The target was the starter acyltransferase (SAT) domain of the non-reducing polyketide synthase pks12 from Talaromyces marneffei.

Target sequence: TDTMSGMISLPLLTIMQIVQYFQYLETREITHSQFVEEIRIGGAQGYCGGLLPAAAIAASRNEDEVVHNAGIALRLALAIGAYAELGDDENIPGPTTVVLRTKYSGQAEEIVSKFPGTYISAITDPETISIVGPVNVVEELRAYAEGQGIKATKLHLRGKVH

Starting minibinder: SYLKILLDDYEELLIENKDMIGLTKSEIREYLRGLKKRERQWSNGEIDFYELLVLISEVYEEFYNKYIKNK

Structure prediction before any mutation:
């Protein structure tokens, strides 16, 4: 039971967050350079990645560099996962992600407003929204969404974080 | 695709660290075959992005239950 699962799951989560970023760019029909310029002037909305994906994105000048720097970030994610499993250091919190298949713009915002501690981490296209939060709150949100006829699937990508 | 590139990097990284992770090369390759299958399905238009995220999570969960949870 002591397999270093964080060394597997944290890099996978990093990959998925980068994939969500690229989908966000495609949906917005903007380049990486345009997104970075939007952040510089305070206008970017709709993407909130984890620390490692955010660092890879911020360090990059174009999409090719994002892929390269994401590869470097995977090595850091593996090391962080290993460290969290081995050490006495504070566990890296593993917030839980639920993906919603929303029906209209703004629907995810309506839902998160009912569940304090949750936030929209990615709006990759109008019908695919990722919401992050504490595990018990996200499960309540998932059940609520399903009760409203909204497909909501909890992603089991968390590492072994205690 | 960029996802394929990242999955190739991920596989190499896991294999390089297999002993510390506690998995064999064969187990890691089986896991990555599952992930790369979903990438191909997505690239071919067989599944949409919502399905990609869900199915990737399921590949991980199935692998975890098979090779990690019960060790």
């Amino acid at each position: 039971t002591d397999t270093m699962s964080g060394m597997i799951s944290l890099p996978l989560l990093t990959i998925m967050q980068i994939v969500q970023y690229f989908q966000y760019l495609e949906t917005r029909e903007i380049t990486h350079s345009q997104f970075v310029e939007e952040i510089r002037i305070g206008g970017a909305q709709g993407y909130c990645g984890g620390l490692l994906p955010a660092a890879a994105i911020a360090a990059s000048r174009n999409e090719d560099e994002v892929v390269h720097n994401a590869g470097i970030a995977l090595r850091l994610a593996l090391a962080i996962g290993a460290y969290a499993e081995l050490g006495d250091d504070e566990n890296i919190p593993g917030p839980t992600t639920v993906v919603l298949r929303t029906k209209y713009s703004g629907q995810a915002e309506e839902i998160v407003s009912k569940f304090p501690g949750t936030y929209i981490s990615a709006i990759t296209d109008p019908e695919t929204i990722s919401i992050v939060g504490p595990v018990n709150v996200v499960e309540e949100l998932r059940a609520y969404a399903e009760g409203q006829g909204i497909k909501a699937t909890k992603l089991h990508l968390r590492g072994k974080v205690h | 695709s960029y996802l394929k590139i990242l999955l190739d990097d991920y596989e190499e990284l896991l294999i390089e660290n297999k002993d510390m992770i506690g998995l064999t090369k064969s187990e890691i390759r089986e896991y990555l075959r599952g992930l790369k299958k979903r990438e191909r399905q997505w690239s071919n238009g067989e599944i949409d992005f919502y399905e990609l995220l869900v199915l990737i999570s399921e590949v991980y969960e199935e692998f975890y239950n098979k090779y990690i949870k019960n060790k």

All structures and effects described here are unverified computational predictions, not measurements.

## Step 1

The binder's first swaps were leucine 14 to tryptophan, isoleucine 21 to valine and glutamate 61 to leucine. Leu14 had grazed target Met7, Ile8 and Leu78; Ile21 had touched target Met4, Met7 and Ile8; Glu61 had met target His156. Predicted affinity fell, leaving the starting design as the incumbent. Trp14 packed more closely, but Val21 kept only target Met7, a possible cause.

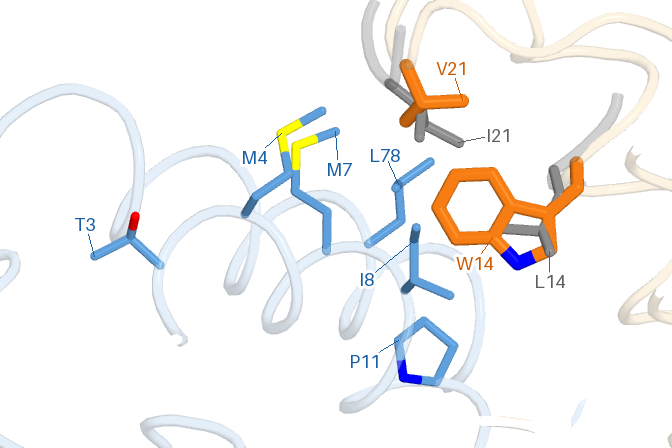
Isoleucine 21 to valine and leucine 14 to tryptophan near target Met7 and Ile8, with old side chains gray, new ones orange and target residues blue. The close-ups each come from a single predicted structure, whose polar contacts are dashed; the discussion ignores those that don't recur across predictions.

## Step 2

Helix 3 received leucine 53 to isoleucine, serine 57 to aspartate and glutamate 61 to methionine. Leu53 had touched target Met16, Gln20 and Val99; the others had met target His156. This variant was predicted to bind more tightly and became the incumbent. Ile53 packed against target Val99 and Leu155, while Asp57 hydrogen-bonded to target His156 and the backbone there and at Leu157. A carboxylate can accept several hydrogen bonds, which plausibly helped.

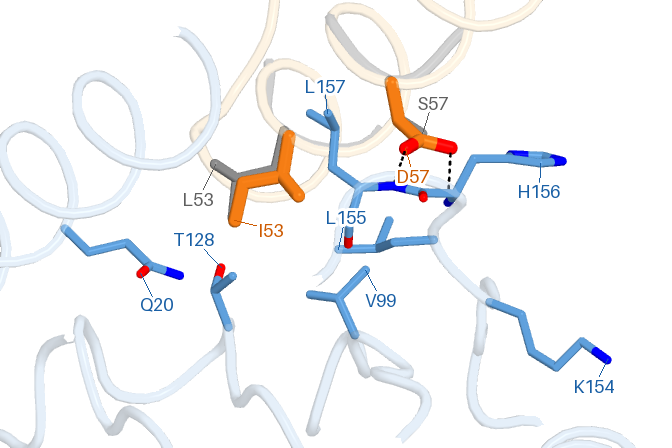
Leucine 53 to isoleucine and serine 57 to aspartate near target Val99 and His156.

## Step 3

Tyrosine 2 to histidine, isoleucine 21 to tryptophan and aspartate 57 to histidine altered contacts with target Phe22, Met7 and His156, respectively. The model flagged a possible affinity loss. His2 and Trp21 stayed engaged, but His57 kept only one of aspartate's hydrogen bonds, the likeliest cost.

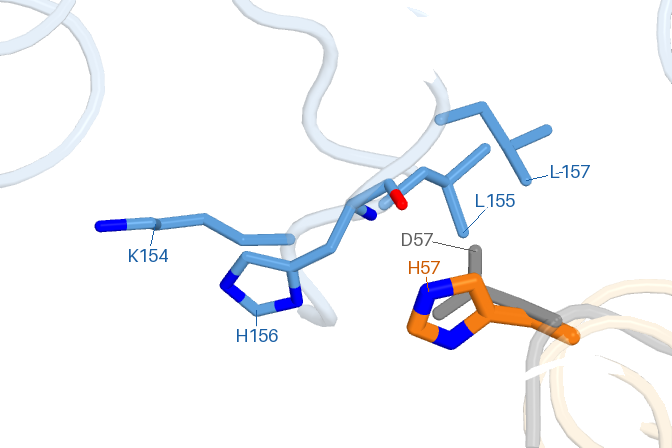
Aspartate 57 to histidine near target His156 and Leu157.

## Step 4

Methionine 20 to isoleucine and methionine 61 to glutamate, facing target Met7 and His156, accompanied tyrosine 50 to phenylalanine. Tyr50 had lain across target Val99 to Arg101 and hydrogen-bonded to target Thr153. Predicted affinity stayed level, and the incumbent remained. Phe50 kept the packing without the bond, suggesting a dispensable hydroxyl.

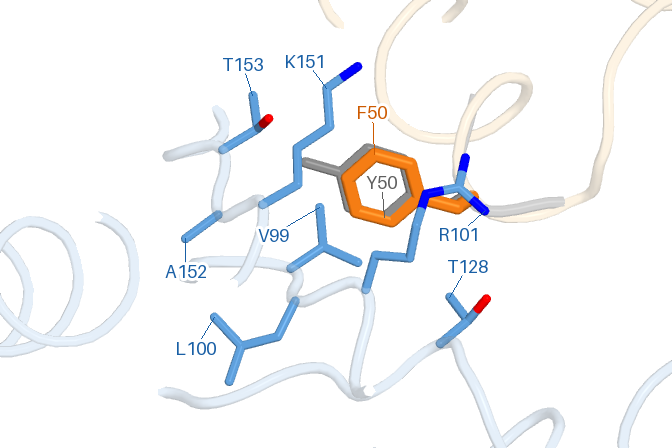
Tyrosine 50 to phenylalanine near target Val99 and Thr153.

## Step 5

Tyrosine 60 to threonine, tyrosine 64 to leucine and isoleucine 68 to valine shrank helix 3 residues that touched target Ser5, Ile8 and Leu12, among others. Modelled binding matched the incumbent's, so none was kept. All three still reached the target, perhaps explaining the tolerance.

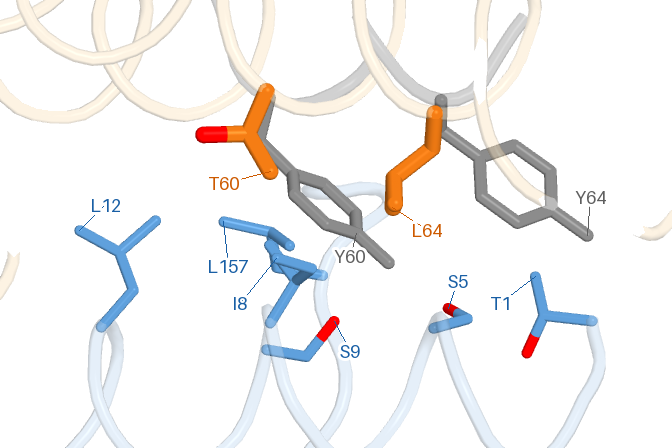
Tyrosine 60 to threonine and tyrosine 64 to leucine near target Ser5 and Leu12.

## Step 6

Asparagine 17 to tryptophan, glycine 22 to valine and tyrosine 50 to tryptophan changed residues beside target Leu78, Met4 and Val99, respectively. The prediction suggested no change in affinity, and the incumbent stayed. Trp50 hydrogen-bonded to the backbone of target Val99, on a surface that apparently had room for a larger ring.

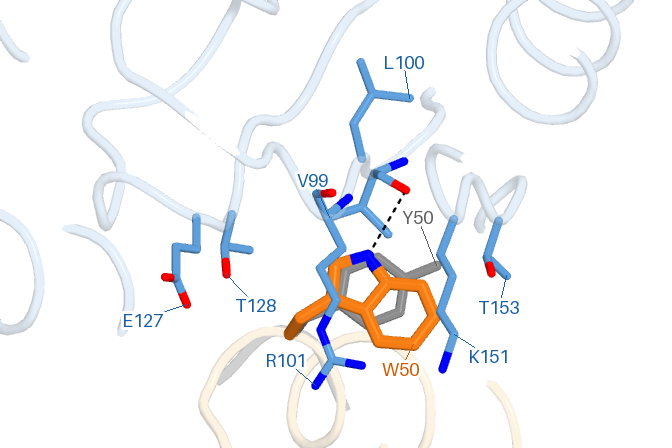
Tyrosine 50 to tryptophan near target Val99 and Thr128.

## Step 7

Tyrosine 31 to phenylalanine, against target Ile8, joined tyrosine 50 to proline and glutamate 51 to tyrosine, both near target Arg101. Computed affinity held level, and nothing was adopted. Phe31 kept its contact, but Pro50 and Tyr51 made no lasting ones, and binder Asp48 lost its salt bridge. The contacts did not explain this tolerance.

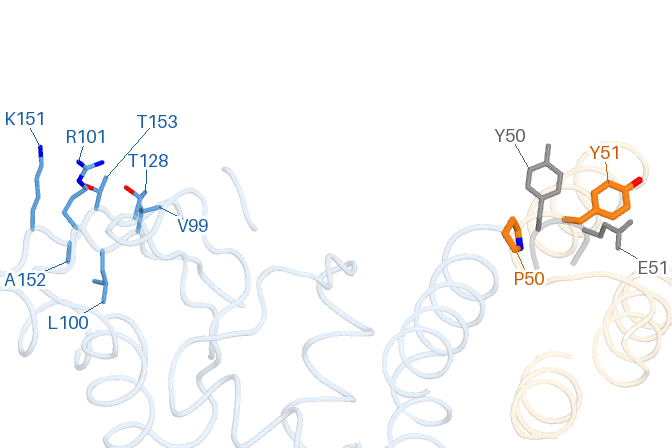
Tyrosine 50 to proline and glutamate 51 to tyrosine near target Arg101.

## Step 8

The swaps were aspartate 48 to tyrosine, phenylalanine 49 to glutamine and methionine 61 to asparagine. Asp48 had paired with target Arg101, Phe49 had covered a patch including target Gln23 and Thr128, and Met61 had touched target His156. The variant was expected to bind like the incumbent, which stayed. The salt bridge and most packing at 49 vanished, though a hydrogen bond from Asn61 to target His156 may have compensated.

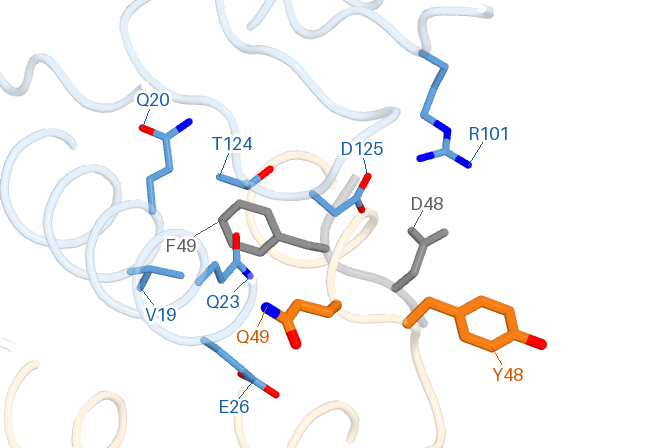
Phenylalanine 49 to glutamine and aspartate 48 to tyrosine near target Gln23 and Arg101.

## Step 9

Tyrosine 10 to phenylalanine, methionine 20 to alanine and aspartate 57 to serine came together. Met20 had touched target Met7, while Tyr10 and Asp57 had hydrogen-bonded to the target's backbone. The model signalled a possible loss of affinity. Ala20 made scant contact, and the bonds from position 10 to target Ile8 and from 57 to target Leu157 disappeared. Any of these could have contributed.

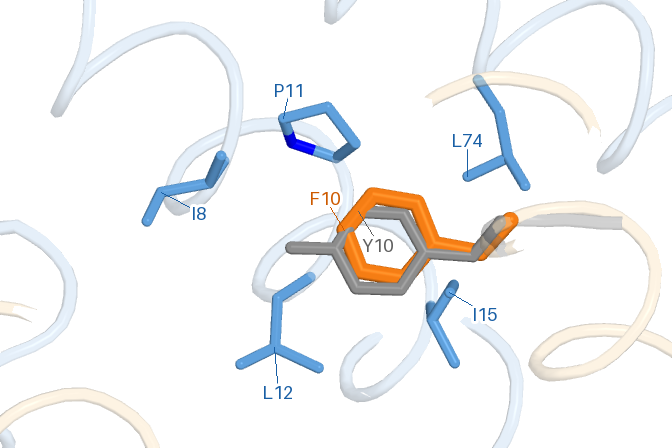
Tyrosine 10 to phenylalanine near target Ile8 and Pro11.

## Step 10

Tyrosine 10 to isoleucine, tyrosine 50 to serine and aspartate 57 to leucine replaced hydrogen-bond partners of target Ile8, Thr153 and His156, respectively. Predicted affinity fell sharply. Ser50 found new bonds to target Asp125 and Thr128, but the side chains of Ile10 and Leu57 could form none, probably a heavy cost.

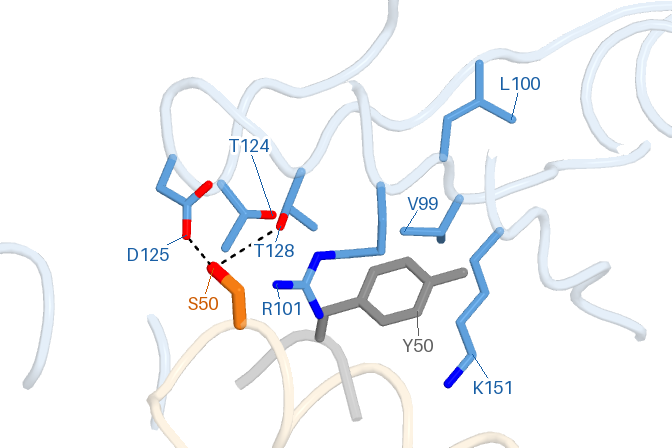
Tyrosine 50 to serine near target Asp125 and Thr128.

## Step 11

Leucine 32 to phenylalanine, off the interface, accompanied phenylalanine 49 to alanine and tyrosine 50 to phenylalanine, both against target Thr128. This variant was predicted to bind slightly more tightly and became the incumbent. Ala49 gave up most contact, Phe50 kept its packing, and binder Leu35 reached target Leu12. Helix 2 may have settled differently, but no single swap could be credited.

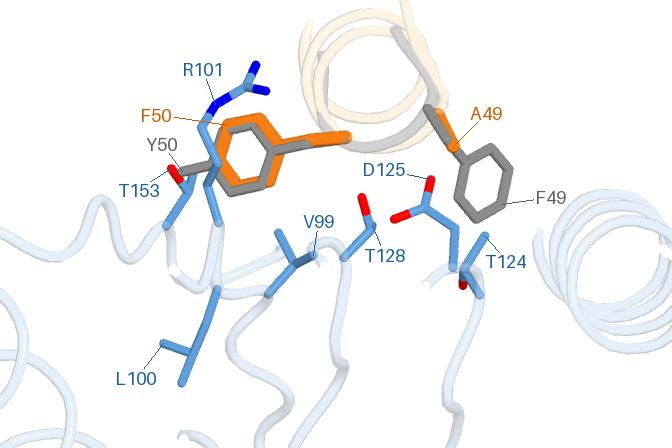
Tyrosine 50 to phenylalanine and phenylalanine 49 to alanine near target Val99 and Thr128.

## Step 12

Helix 1 received tyrosine 2 to arginine, leucine 3 to methionine and aspartate 9 to glutamate. Tyr2 had touched target Val19, Phe22 and Val67, Leu3 had met target Val19, and Asp9 had grazed target Leu74. The model flagged a possible slight affinity gain, and all three were carried forward. Arg2 retained target Phe22 and Val67; the largely unchanged contacts offered no clear explanation.

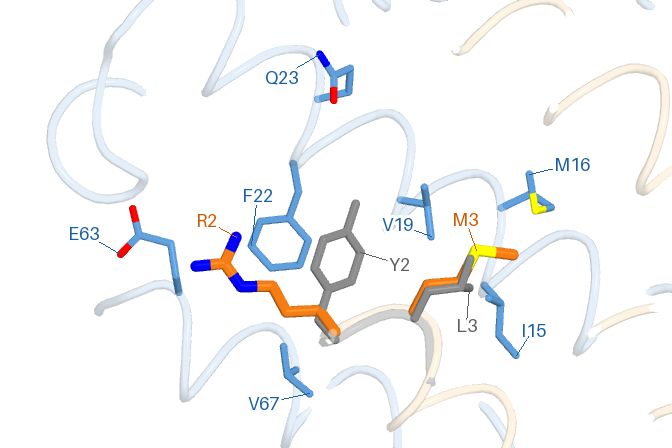
Tyrosine 2 to arginine and leucine 3 to methionine near target Val19 and Phe22.

## Step 13

Glutamate 16 to tryptophan, at a salt bridge with target Arg75, joined isoleucine 21 to tryptophan and leucine 23 to glycine, both near target Ile8. Predicted affinity stayed level, and the incumbent held. The bridge vanished, perhaps offset by Trp21 packing against target Met4.

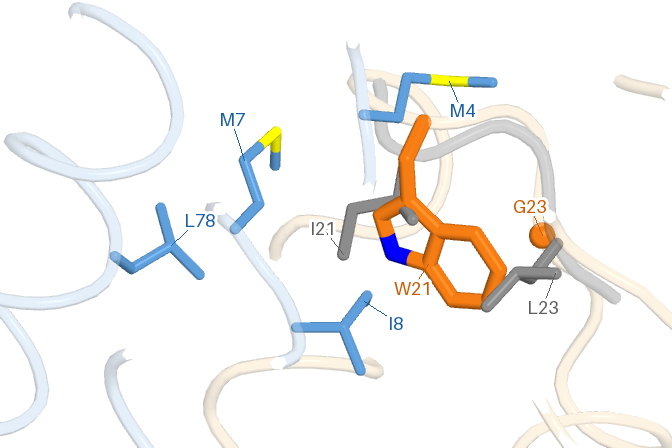
Isoleucine 21 to tryptophan and leucine 23 to glycine near target Met4 and Ile8.

## Step 14

The swaps were phenylalanine 50 to leucine, isoleucine 68 to histidine and lysine 71 to glutamine. Phe50 had covered the target's Val99 patch, Ile68 had touched target Ser5 and Ile8, and Lys71 had grazed target Thr1. Modelled binding was looser. Leu50 kept the same partners, while His68 hydrogen-bonded to target Asp2. Its polar ring may have suited target Ile8 poorly, though the cause remained unclear.

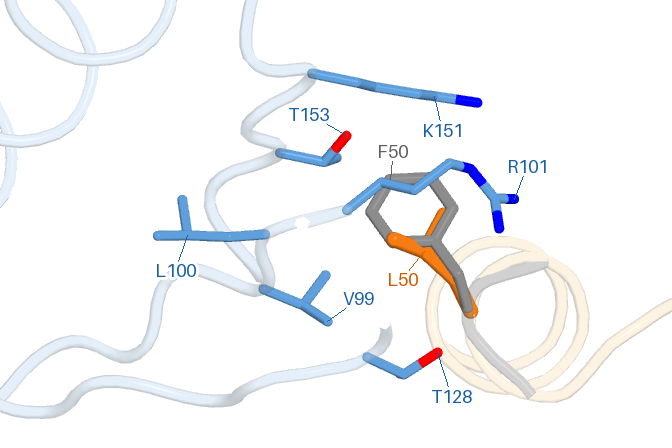
Phenylalanine 50 to leucine near target Val99 and Arg101.

## Step 15

Aspartate 48 to glutamate, alanine 49 to tyrosine and aspartate 57 to phenylalanine changed partners of target Arg101, Thr128 and His156, respectively. The prediction pointed to a large affinity loss. Glu48 kept the salt bridge and Tyr49 added packing, so the hydrogen bonds missing at Phe57 were the likeliest cause.

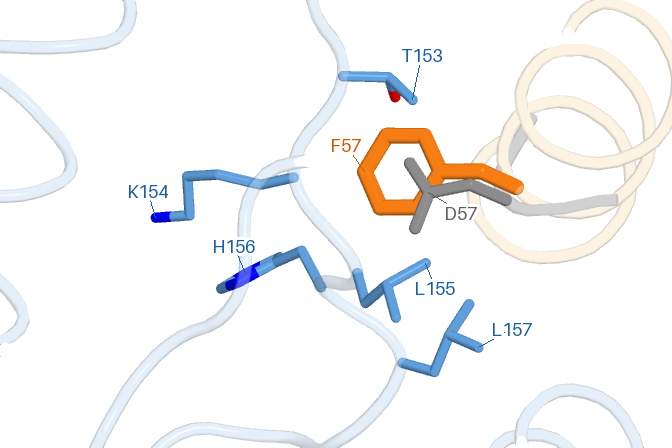
Aspartate 57 to phenylalanine near target His156 and Leu157.

## Step 16

Methionine 20 to arginine, against target Met7, accompanied glutamate 51 to aspartate and phenylalanine 63 to leucine, at positions grazing target Arg101 and Ile8. Computed affinity was about unchanged, and the incumbent stayed. Arg20 kept its contact and Asp51 formed a salt bridge with target Arg101, perhaps balanced by packing lost elsewhere.

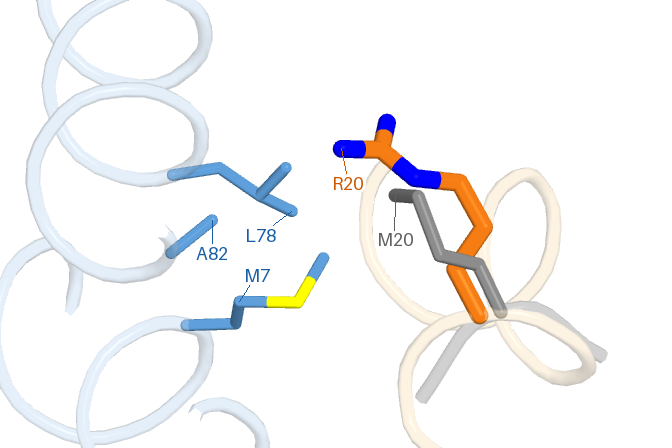
Methionine 20 to arginine near target Met7.

## Step 17

The swaps were leucine 35 to aspartate, tyrosine 60 to threonine and phenylalanine 63 to valine. Leu35 and Tyr60 had touched target Leu12, and Phe63 had grazed target Ile8. Predicted binding was far looser, and the model could not place the binder reliably. Since Thr60 had been tolerated in step 5, a charge at hydrophobic position 35 was the leading suspect, although shrinking two rings could also have disturbed the fold.

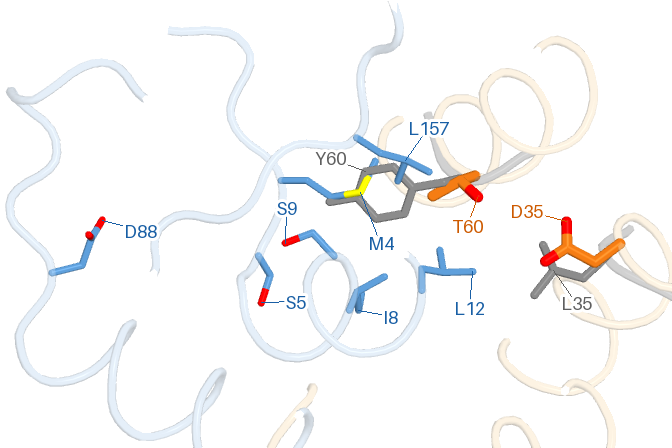
Tyrosine 60 to threonine and leucine 35 to aspartate near target Ile8 and Leu12.

## What the predictions favored

The best design came from step 12 and carried the swaps of steps 2, 11 and 12. It was predicted to bind far better than the start, with a confidently modelled interface.

Final sequence: SRMKILLDEYEELLIENKDMIGLTKSEIREYFRGLKKRERQWSNGEIDAFELIVLIDEVYMEFYNKYIKNK

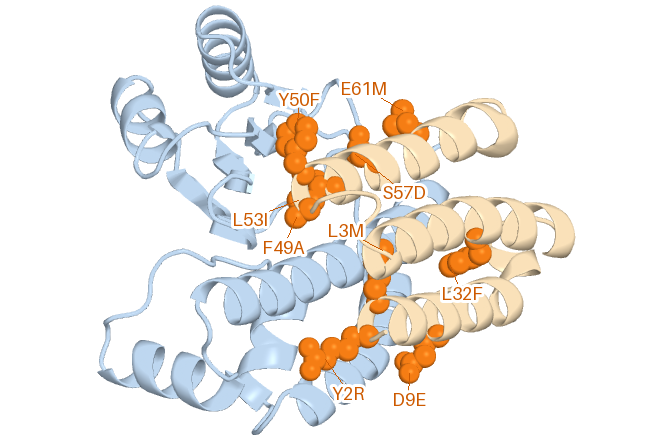
The final complex, with the target pale blue, the binder pale orange and side chains that differ from the start as orange spheres.

The predictions most consistently favored aspartate at binder position 57, hydrogen-bonding to the target loop at His156 and Leu157. Every variant that replaced it fared worse, most severely those with leucine or phenylalanine, although other swaps always came along. Binder Tyr10 also seemed worth keeping for its bond to the target backbone, but it was only ever replaced together with Asp57.

Around these polar contacts, the favored binder covered the target's helices with hydrophobic side chains at positions 6, 13, 21, 35, 56 and 68, and set Ile53 against target Val99 and Leu155. Position 50 accepted any aromatic ring tried, and even proline, whereas variants with serine or leucine there lost ground. Position 49 needed no bulk, and either salt bridge, at 16 or 48, appeared expendable. The predictions argued against losing Asp57 and, more tentatively, against a charge at 35, valine at 21 or histidine at 68.